# Fitting an antibody to an isopropylmalate dehydrogenase-like domain

How do you grip a surface where acidic side chains sit among alanines, leucines and isoleucines? Covering nonpolar atoms releases water favorably, but covering a charge is costly unless it finds a partner. That is the problem this site on an isopropylmalate dehydrogenase-like domain-containing protein poses to an antibody Fv.

Target sequence: MAGHNIVVFAGDHAGPEVVAEGIKVLKAIEQHSPSAGKFNLQDHLLGGCSIDATGSPLTDEALAAANAADAVLLGAIGGPK

Starting Fv: VH: QVQLQESGPGLVKPSETLSLTCTVSGGSIEGYYYYWGWIRQPPGKGLEWIGSITYYGVLRYNPSLKSRVTISVDTSKNQFSLKMNSMTAADTAVYYCARQASRYYYGSRSDLRGYFDYWGQGTLVTVSS VL: QSALTQPPSVSGAPGQRVAISCTGSSAKIKLRSPVHWYQQLPRTAPKLLIYGKDKRASGVPDRFSGSQSGTSASLVITGLQPEDEADYFCQSFDYNRMYAVFGTGTKVTVL

Computed backbone of the complex, before any changes:
Amino acid sequence: MAGHNIVVFAGDHAGPEVVAEGIKVLKAIEQHSPSAGKFNLQDHLLGGCSIDATGSPLTDEALAAANAADAVLLGAIGGPK
Amino acid sequence: QVQLQESGPGLVKPSETLSLTCTVSGGSIEGYYYYWGWIRQPPGKGLEWIGSITYYGVLRYNPSLKSRVTISVDTSKNQFSLKMNSMTAADTAVYYCARQASRYYYGSRSDLRGYFDYWGQGTLVTVSS
Amino acid sequence: QSALTQPPSVSGAPGQRVAISCTGSSAKIKLRSPVHWYQQLPRTAPKLLIYGKDKRASGVPDRFSGSQSGTSASLVITGLQPEDEADYFCQSFDYNRMYAVFGTGTKVTVL
């Protein structure tokens, strides 16, 4: 089965909720159109939450994952307040 | 309160695929801020995280196991599952399912999470001919 | 190196204080993520004990405390009781690589 690799940057605040609802659309496509393939979703941090967790707004690991992916899904990304 | 229970075969032959299911009760698997995880413990040894999944399909895997592991979720049954192929004797362990808190809490550095707050009782899986 | 290092065992008499350390595989690397702690009583599943460095889970006695700074975290048990005899695991989450890391585990023996 063909796969589509997507890196998810959910972000902070309401970002995870927005991303979750967007991903449900992708899952509906998988179910409705099986020949479209499956969406493989892995997450990384970007922006303020990444700075808090790692010291960098975008780590080398996250950048490499995004560059290797077929697409990137962004949530609500912000900086520190 | 939220309870987790593992189910599946206790005996798996070498080279075959392990298939386990975790049933969530006392609460919904559909939380935005949780991953649903699998952790194993060889007899007399420490804990090894296998992987985790959100109810909407975002995955995290232990890199050393990723090539053999598939984690999936079935929201209609309030369940999530583990498949691990190419089992060997080294994979004999107690397998736990657990809920992983994952919320990044409102921009505060001290609010980072990643702990497992509810655990199943565990199920022993033995790999033997 | 994916494990957090803990001493294999510690022991104490009832009423004494014991401490369990949890360090990264490299002593030079700071622990940027909060460390969590689990108690595993014999033949049972692990149970969340301390989360977010120093917060006790519901129902955990205040003789259990956690702390974290720099390159290490610590679990301290004061007033050691016979029922505290168990295995203890620290755990963190590596947000660079997006995976959960458990410590090597410490057996606490009550003499």

Every structure and binding effect here is a computational judgment of a predicted interface, and none is measured. Antibody residues carry H: (heavy) or L: (light) and are numbered sequentially along each chain; unprefixed residues are the target's. Each trial is compared with the parent sequence, the best design so far.

## The strands and the helix around A53

Q: Would you expect H:V58I to help this binder engage the target?

A: Yes, it should help. In CDR-H2, valine lies against L41, Q42 and D43. Isoleucine gives up L41 but reaches V8 and I23, so its extra carbon probably fills nonpolar space between strand and helix. Although H:Y104 lets go of C49 and D52, the change joins the parent sequence.

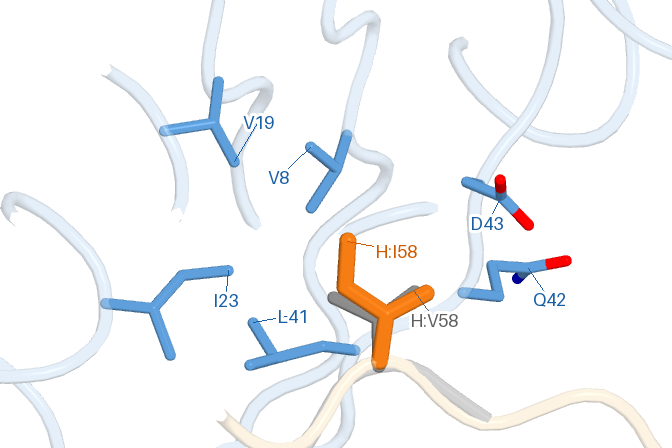
H:V58I near V8, I23, L41, Q42 and D43, with the old side chain gray, the new one orange and target residues blue. Only one of the repeated predictions is pictured each time, with dashes for its possible hydrogen bonds; the discussion ignores those that don't recur across predictions.

Q: Is H:L112K + L:M98H likely to make the binder stickier?

A: No, likely far less sticky. In the parent sequence, H:L112 in CDR-H3 covers A53, while L:M98 in CDR-L3 lies along D43, H44 and L45. The variant cannot be placed reliably on the target. Both changes make a nonpolar side chain more polar, and either could be responsible.

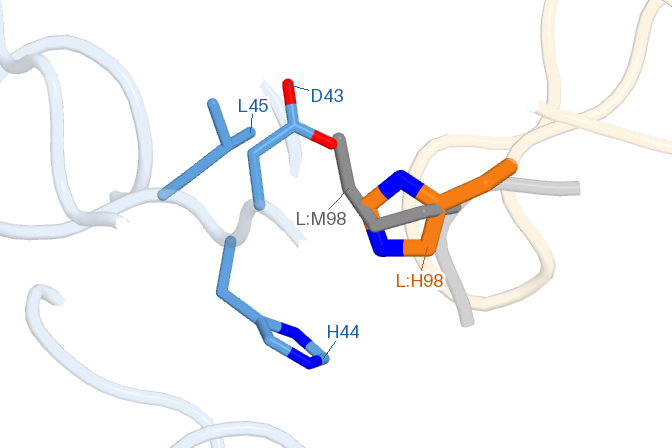
L:M98H beside D43, H44 and L45.

Q: Is the H:Y35F + L:R32P variant likely to gain or lose affinity?

A: Likely neither; affinity probably holds. Removing the hydroxyl at H:35 in CDR-H1 removes its hydrogen bond to D43. In CDR-L1, proline rests on D52 and A53, where arginine meets A53 and T54. Neither the hydroxyl nor the arginine seems essential in this pairing, but the parent sequence stays.

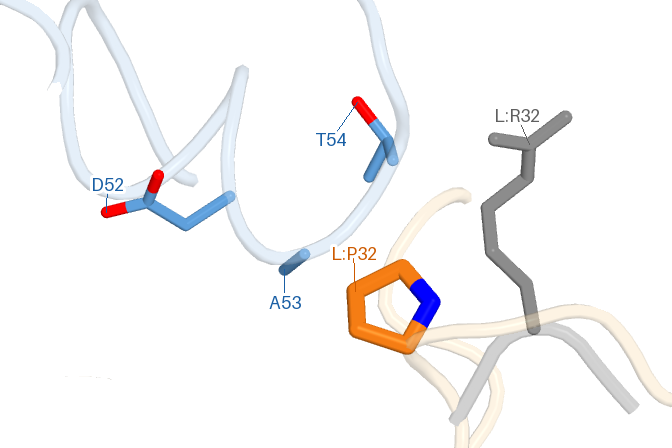
L:R32P near D52, A53 and T54, with the old binder superposed on the new pose.

Q: Would you expect H:Y35W + L:R32N to destabilise the complex?

A: Yes, it is likely strongly destabilised. Tryptophan leans on D43 without tyrosine's hydrogen bond. Asparagine keeps A53, leaves T54 and bonds to the D52 backbone, while H:Y104 regains C49 and D52. These contacts do not explain the drop. Since the previous variant tolerates losing the D43 bond, tryptophan's bulk is one suspect.

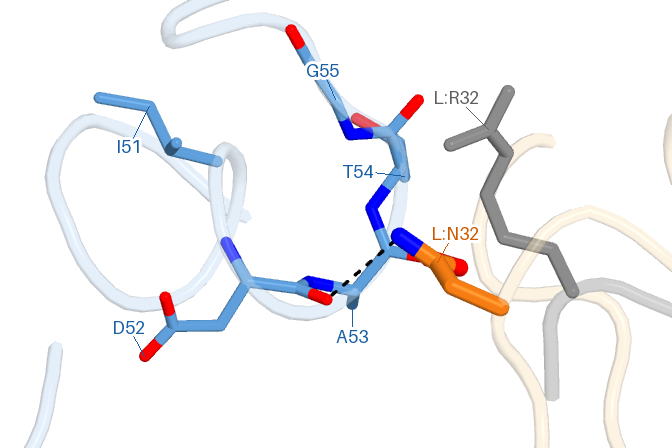
L:R32N alongside I51 through G55.

Q: Would you expect H:R103I to help the binder engage?

A: No, it should hinder engagement. This CDR-H3 arginine hydrogen-bonds to the G11 backbone and lies against L45; isoleucine cannot make that bond and only grazes L45. H:Y104 picks up A10, P16 and D43, but H:I58 loses Q42, H:L112 loses A53 and L:N96 loses T54. A long hydrogen-bond donor here may help seat the surrounding loops.

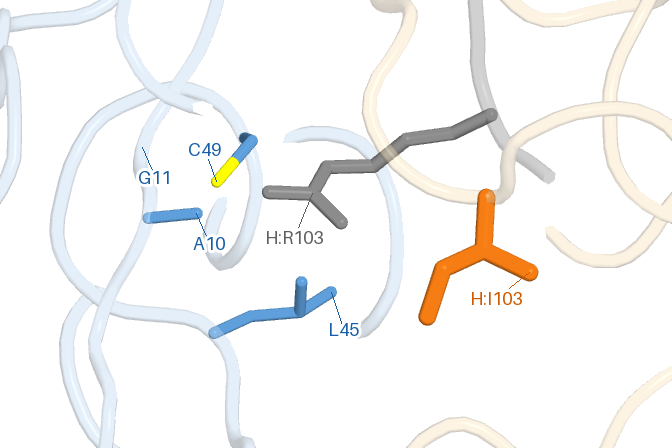
H:R103I among A10, G11, L45 and C49.

Q: Is L:N96T + L:M98H likely to make the binder stickier?

A: No, likely much less sticky. The parent sequence's CDR-L3 sets L:N96 against T54 and E61, and L:M98 against D43 through L45. With both replaced, no dependable binding arrangement emerges. L:M98H recurs from the second trial, suggesting that a rigid, polar ring substitutes poorly for flexible methionine, though neither trial isolates it.

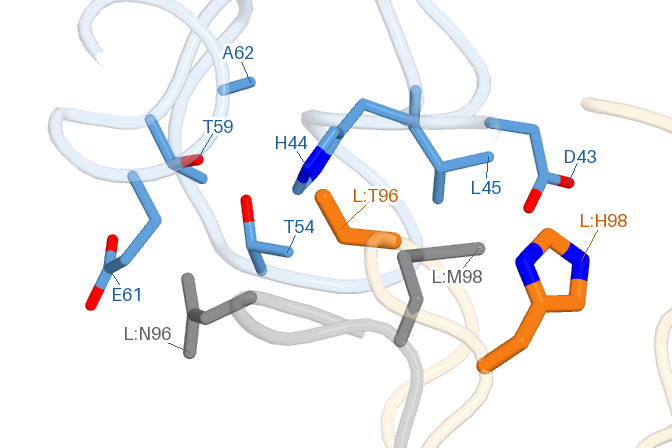
L:N96T + L:M98H near D43, H44, L45, T54 and E61, with the variant superposed on the earlier pose.

## The heavy-chain tyrosines and their neighbours

Q: Is the H:Y32T + H:Y104N variant likely to gain or lose affinity?

A: Affinity probably stays about the same. H:Y32 in CDR-H1 covers E17 and A20 and hydrogen-bonds to E21; the smaller threonine touches P16 and E17 instead. At H:104, neither tyrosine nor asparagine holds a lasting contact in this comparison. Both rings appear dispensable here, but neither change is kept.

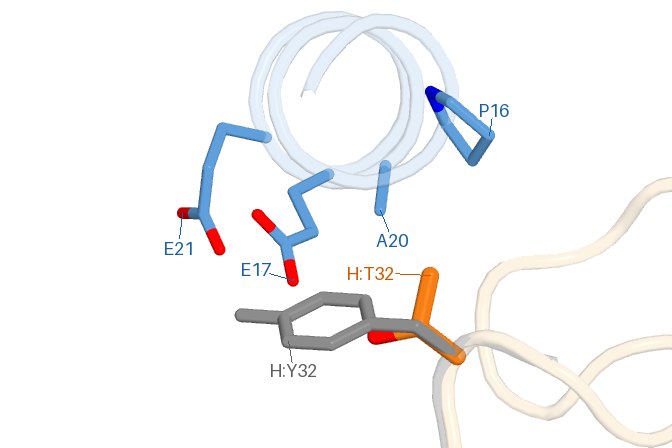
H:Y32T beside P16, E17, A20 and E21.

Q: Would you expect H:Y32W + H:Y105H to destabilise the complex?

A: Yes, the predicted destabilisation is large. Tryptophan still covers E17 and A20 but lacks the E21 bond, a loss the previous variant tolerates. More telling may be that histidine in CDR-H3 abandons tyrosine's contacts with D12 and H13, while H:Y33 loses P16 and its bond to the H13 backbone. A restored bond from H:Y104 to D52 does not compensate. Either change could be loosening the H13 region.

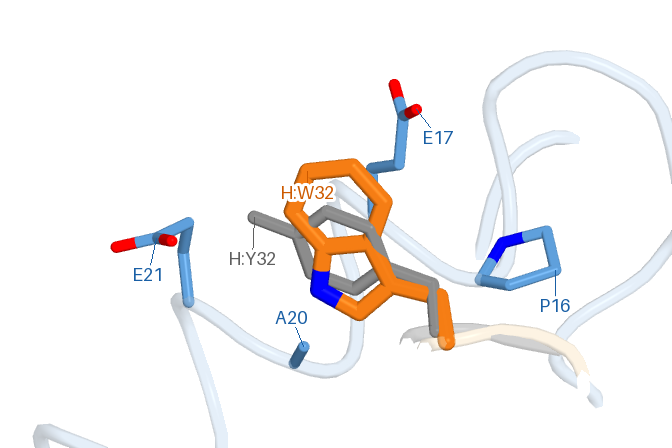
H:Y32W next to P16, E17, A20 and E21.

Q: Would you expect H:Y35M + L:S33Y to help the binder engage?

A: No, it should severely hinder engagement, and the modelled placement becomes uncertain. Methionine has neither the ring of H:Y35 nor its hydroxyl for D43. In CDR-L1, L:S33 only brushes A53, and a tyrosine may not fit there. Lost shape and added crowding are both plausible causes.

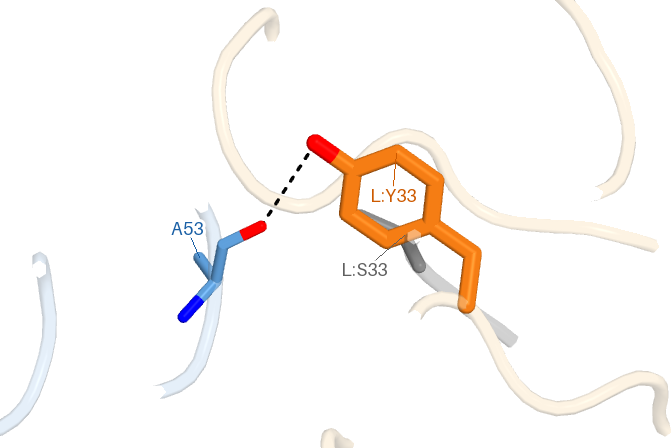
L:S33Y beside A53.

Q: Is H:Y33A + H:I58F likely to make the binder stickier?

A: No, likely far less sticky, with no trustworthy model of the complex. H:Y33 in CDR-H1 lies on P16 and E17 and bonds to the H13 backbone, a span alanine cannot cover. Phenylalanine may also overfill the space that H:I58 occupies beside V8 and I23. The effects cannot be separated.

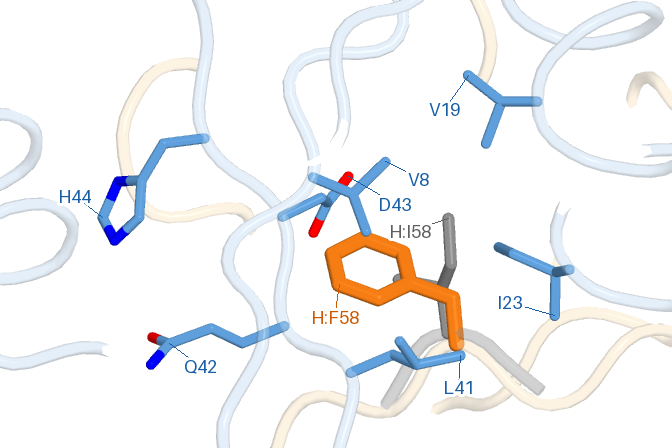
H:I58F near V8, I23, L41, Q42 and D43, with the variant superposed on the earlier pose.

Q: Is the H:Y56R + H:R103S variant likely to gain or lose affinity?

A: Likely to lose a great deal, and the binder shifts position. H:Y56 in CDR-H2 covers nonpolar A20 and I23. Arginine instead pairs with E30 and bonds to the F39 backbone, but sits near positively charged K38. Serine at H:103 trades arginine's G11 and L45 contacts for hydrogen bonds to D43, and H:Y32 moves from E17, A20 and E21 to I23, E30 and L41. The new polar contacts apparently cannot replace the original fit.

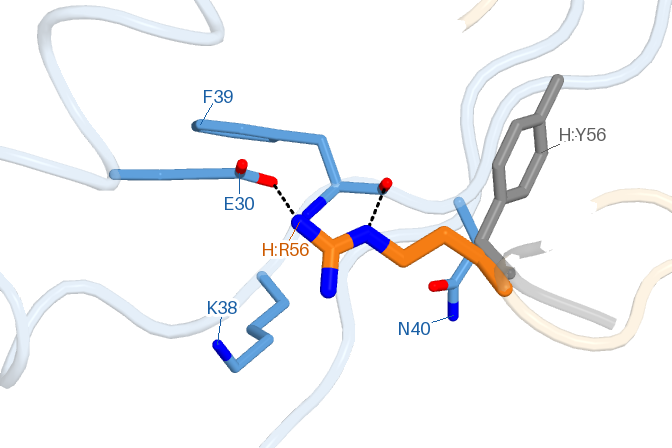
H:Y56R near E30, K38, F39 and N40, with the old binder superposed on the new pose.

Q: Would you expect H:Y55R + H:L112V to destabilise the complex?

A: Yes, likely by a wide margin, leaving no reliable placement. H:Y55 in CDR-H2 lies against K24 and hydrogen-bonds to it, so arginine could bring like charges together. Valine also shortens the side chain that reaches A53. Repulsion is a reasonable guess, but the pair does not establish it.

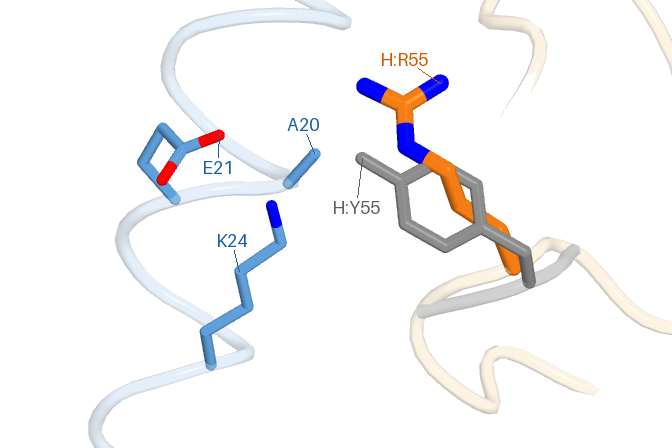
H:Y55R near A20, E21 and K24, with the variant superposed on the earlier pose.

## The light-chain loops and CDR-H3

Q: Would you expect L:S33G + L:R97G to help the binder engage?

A: No, it should hinder engagement. L:S33 only grazes A53, as does its replacement. In CDR-L3, L:R97 brushes E61, whereas glycine just meets L45, A53 and T54. Elsewhere, H:I58 swaps Q42 for L41, L:Y95 leaves L45, and H:L59 loses its backbone hydrogen bond with L41. Glycine's flexibility may unsettle loops even at positions with little direct contact.

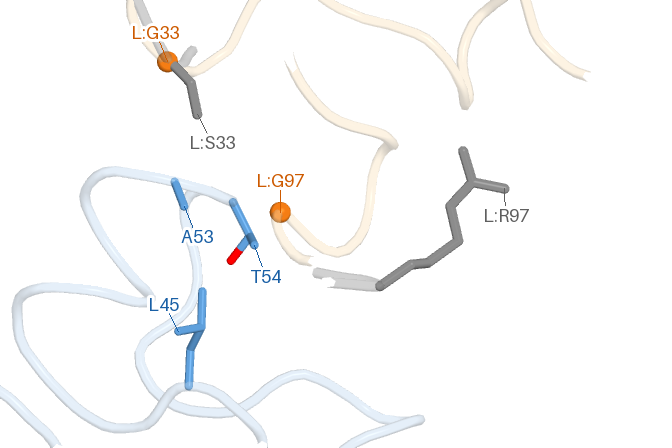
L:S33G + L:R97G near L45, A53 and T54, with the old binder superposed on the new pose.

Q: Is H:Y106R + L:N96F likely to make the binder stickier?

A: Yes, likely stickier. H:Y106 in CDR-H3 has no lasting contact, whereas arginine reaches H13 and G48. Phenylalanine keeps asparagine's contacts with T54 and E61 and adds T59, plausibly covering the threonine methyl groups. H:Y104 also returns to C49 and D52. Either change may contribute, and both enter the parent sequence.

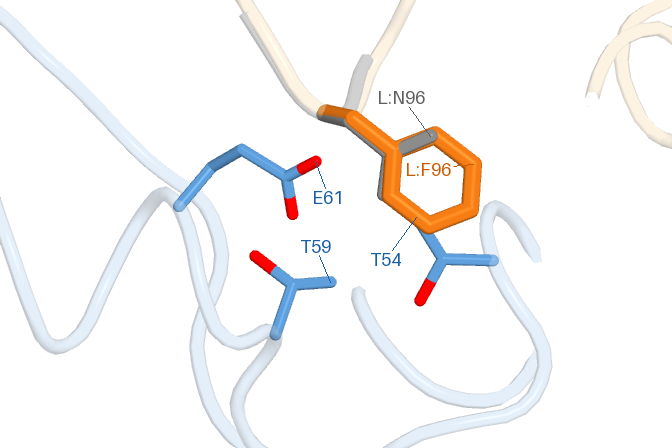
L:N96F beside T54, T59 and E61.

Q: Is the H:G107Y + H:G114D variant likely to gain or lose affinity?

A: Likely to gain affinity. Neither CDR-H3 glycine holds a steady contact. Afterwards tyrosine merely brushes K81, aspartate has no consistent target partner, and H:L112 leaves A53. Contacts therefore do not explain the gain, though replacing glycines may steady the loop. Both changes carry forward.

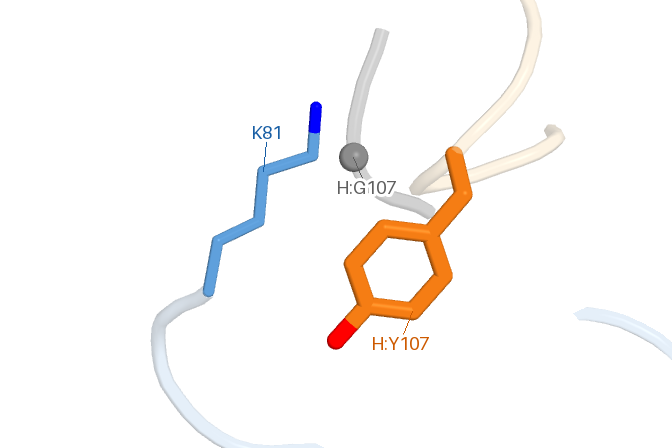
H:G107Y near K81, with the old binder superposed on the new pose.

## CDR-H2 beside I23

Q: Would you expect H:Y56L + H:I58Y to destabilise the complex?

A: Yes, it is likely greatly destabilised. Leucine keeps tyrosine's contacts with A20 and I23, and the new H:Y58 keeps V8, I23 and D43 while exchanging Q42 for L41. H:Y105 gains H13, but H:Y55 loses K24 altogether and H:Y32 loses its E21 bond. A larger ring at H:58, a smaller side chain at H:56, or both may reseat the heavy chain against the helix.

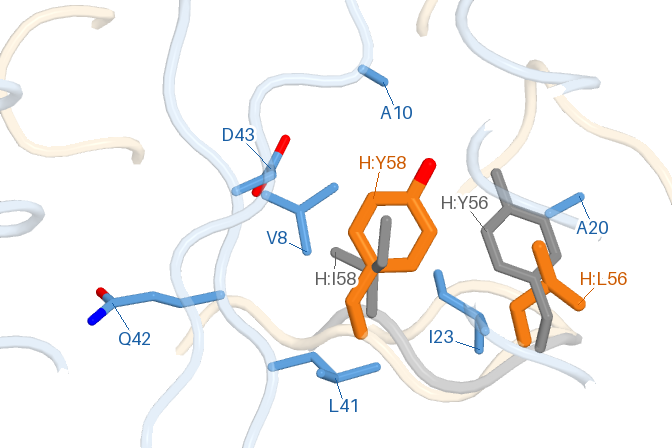
H:Y56L + H:I58Y near V8, A20, I23, L41, Q42 and D43.

## What this target wants

The best design carries H:V58I + H:Y106R + H:G107Y + H:G114D + L:N96F. It is predicted to bind far better than the start, with a confidently modelled interface.

Final Fv: VH: QVQLQESGPGLVKPSETLSLTCTVSGGSIEGYYYYWGWIRQPPGKGLEWIGSITYYGILRYNPSLKSRVTISVDTSKNQFSLKMNSMTAADTAVYYCARQASRYYRYSRSDLRDYFDYWGQGTLVTVSS VL: QSALTQPPSVSGAPGQRVAISCTGSSAKIKLRSPVHWYQQLPRTAPKLLIYGKDKRASGVPDRFSGSQSGTSASLVITGLQPEDEADYFCQSFDYFRMYAVFGTGTKVTVL

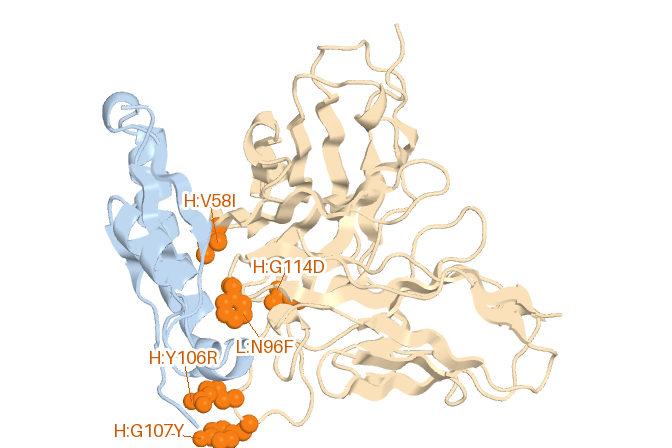
The whole final complex, with the target pale blue, the binder pale orange and side chains that differ from the start as orange spheres.

The predictions favor a medium-sized, branched nonpolar side chain at H:58, where isoleucine reaches V8 and I23. Around it, H:L59 bonds backbone to backbone with L41, H:R60 forms a salt bridge with D43, and H:Y35 hydrogen-bonds to D43. Tyrosines at H:33, H:55 and H:56 cover the helix from P16 to K24, their rings supplying surface and the hydroxyls of H:Y33 and H:Y55 suiting polar neighbours. H:32 appears to accept something smaller.

In CDR-H3, the predictions favor long hydrogen-bond donors. In the final model, H:R106 reaches H13, P80 and K81 and bonds to the G79 backbone, while H:R113 bonds to the C49 backbone. Arginine also beats isoleucine at H:103, although it is not among the final model's main contacts. In CDR-L3, the favored arrangement puts L:F96 over T54, T59 and E61, L:Y95 on L45 and A53, and flexible L:M98 along D43 through L45.

The predictions argue against aromatic rings at H:58, tryptophan at H:32 or H:35, arginine at H:55 or H:56, histidine at L:98, and new glycines in the light-chain loops. All of these cautions come from paired changes, so each marks a suspect without establishing a cause.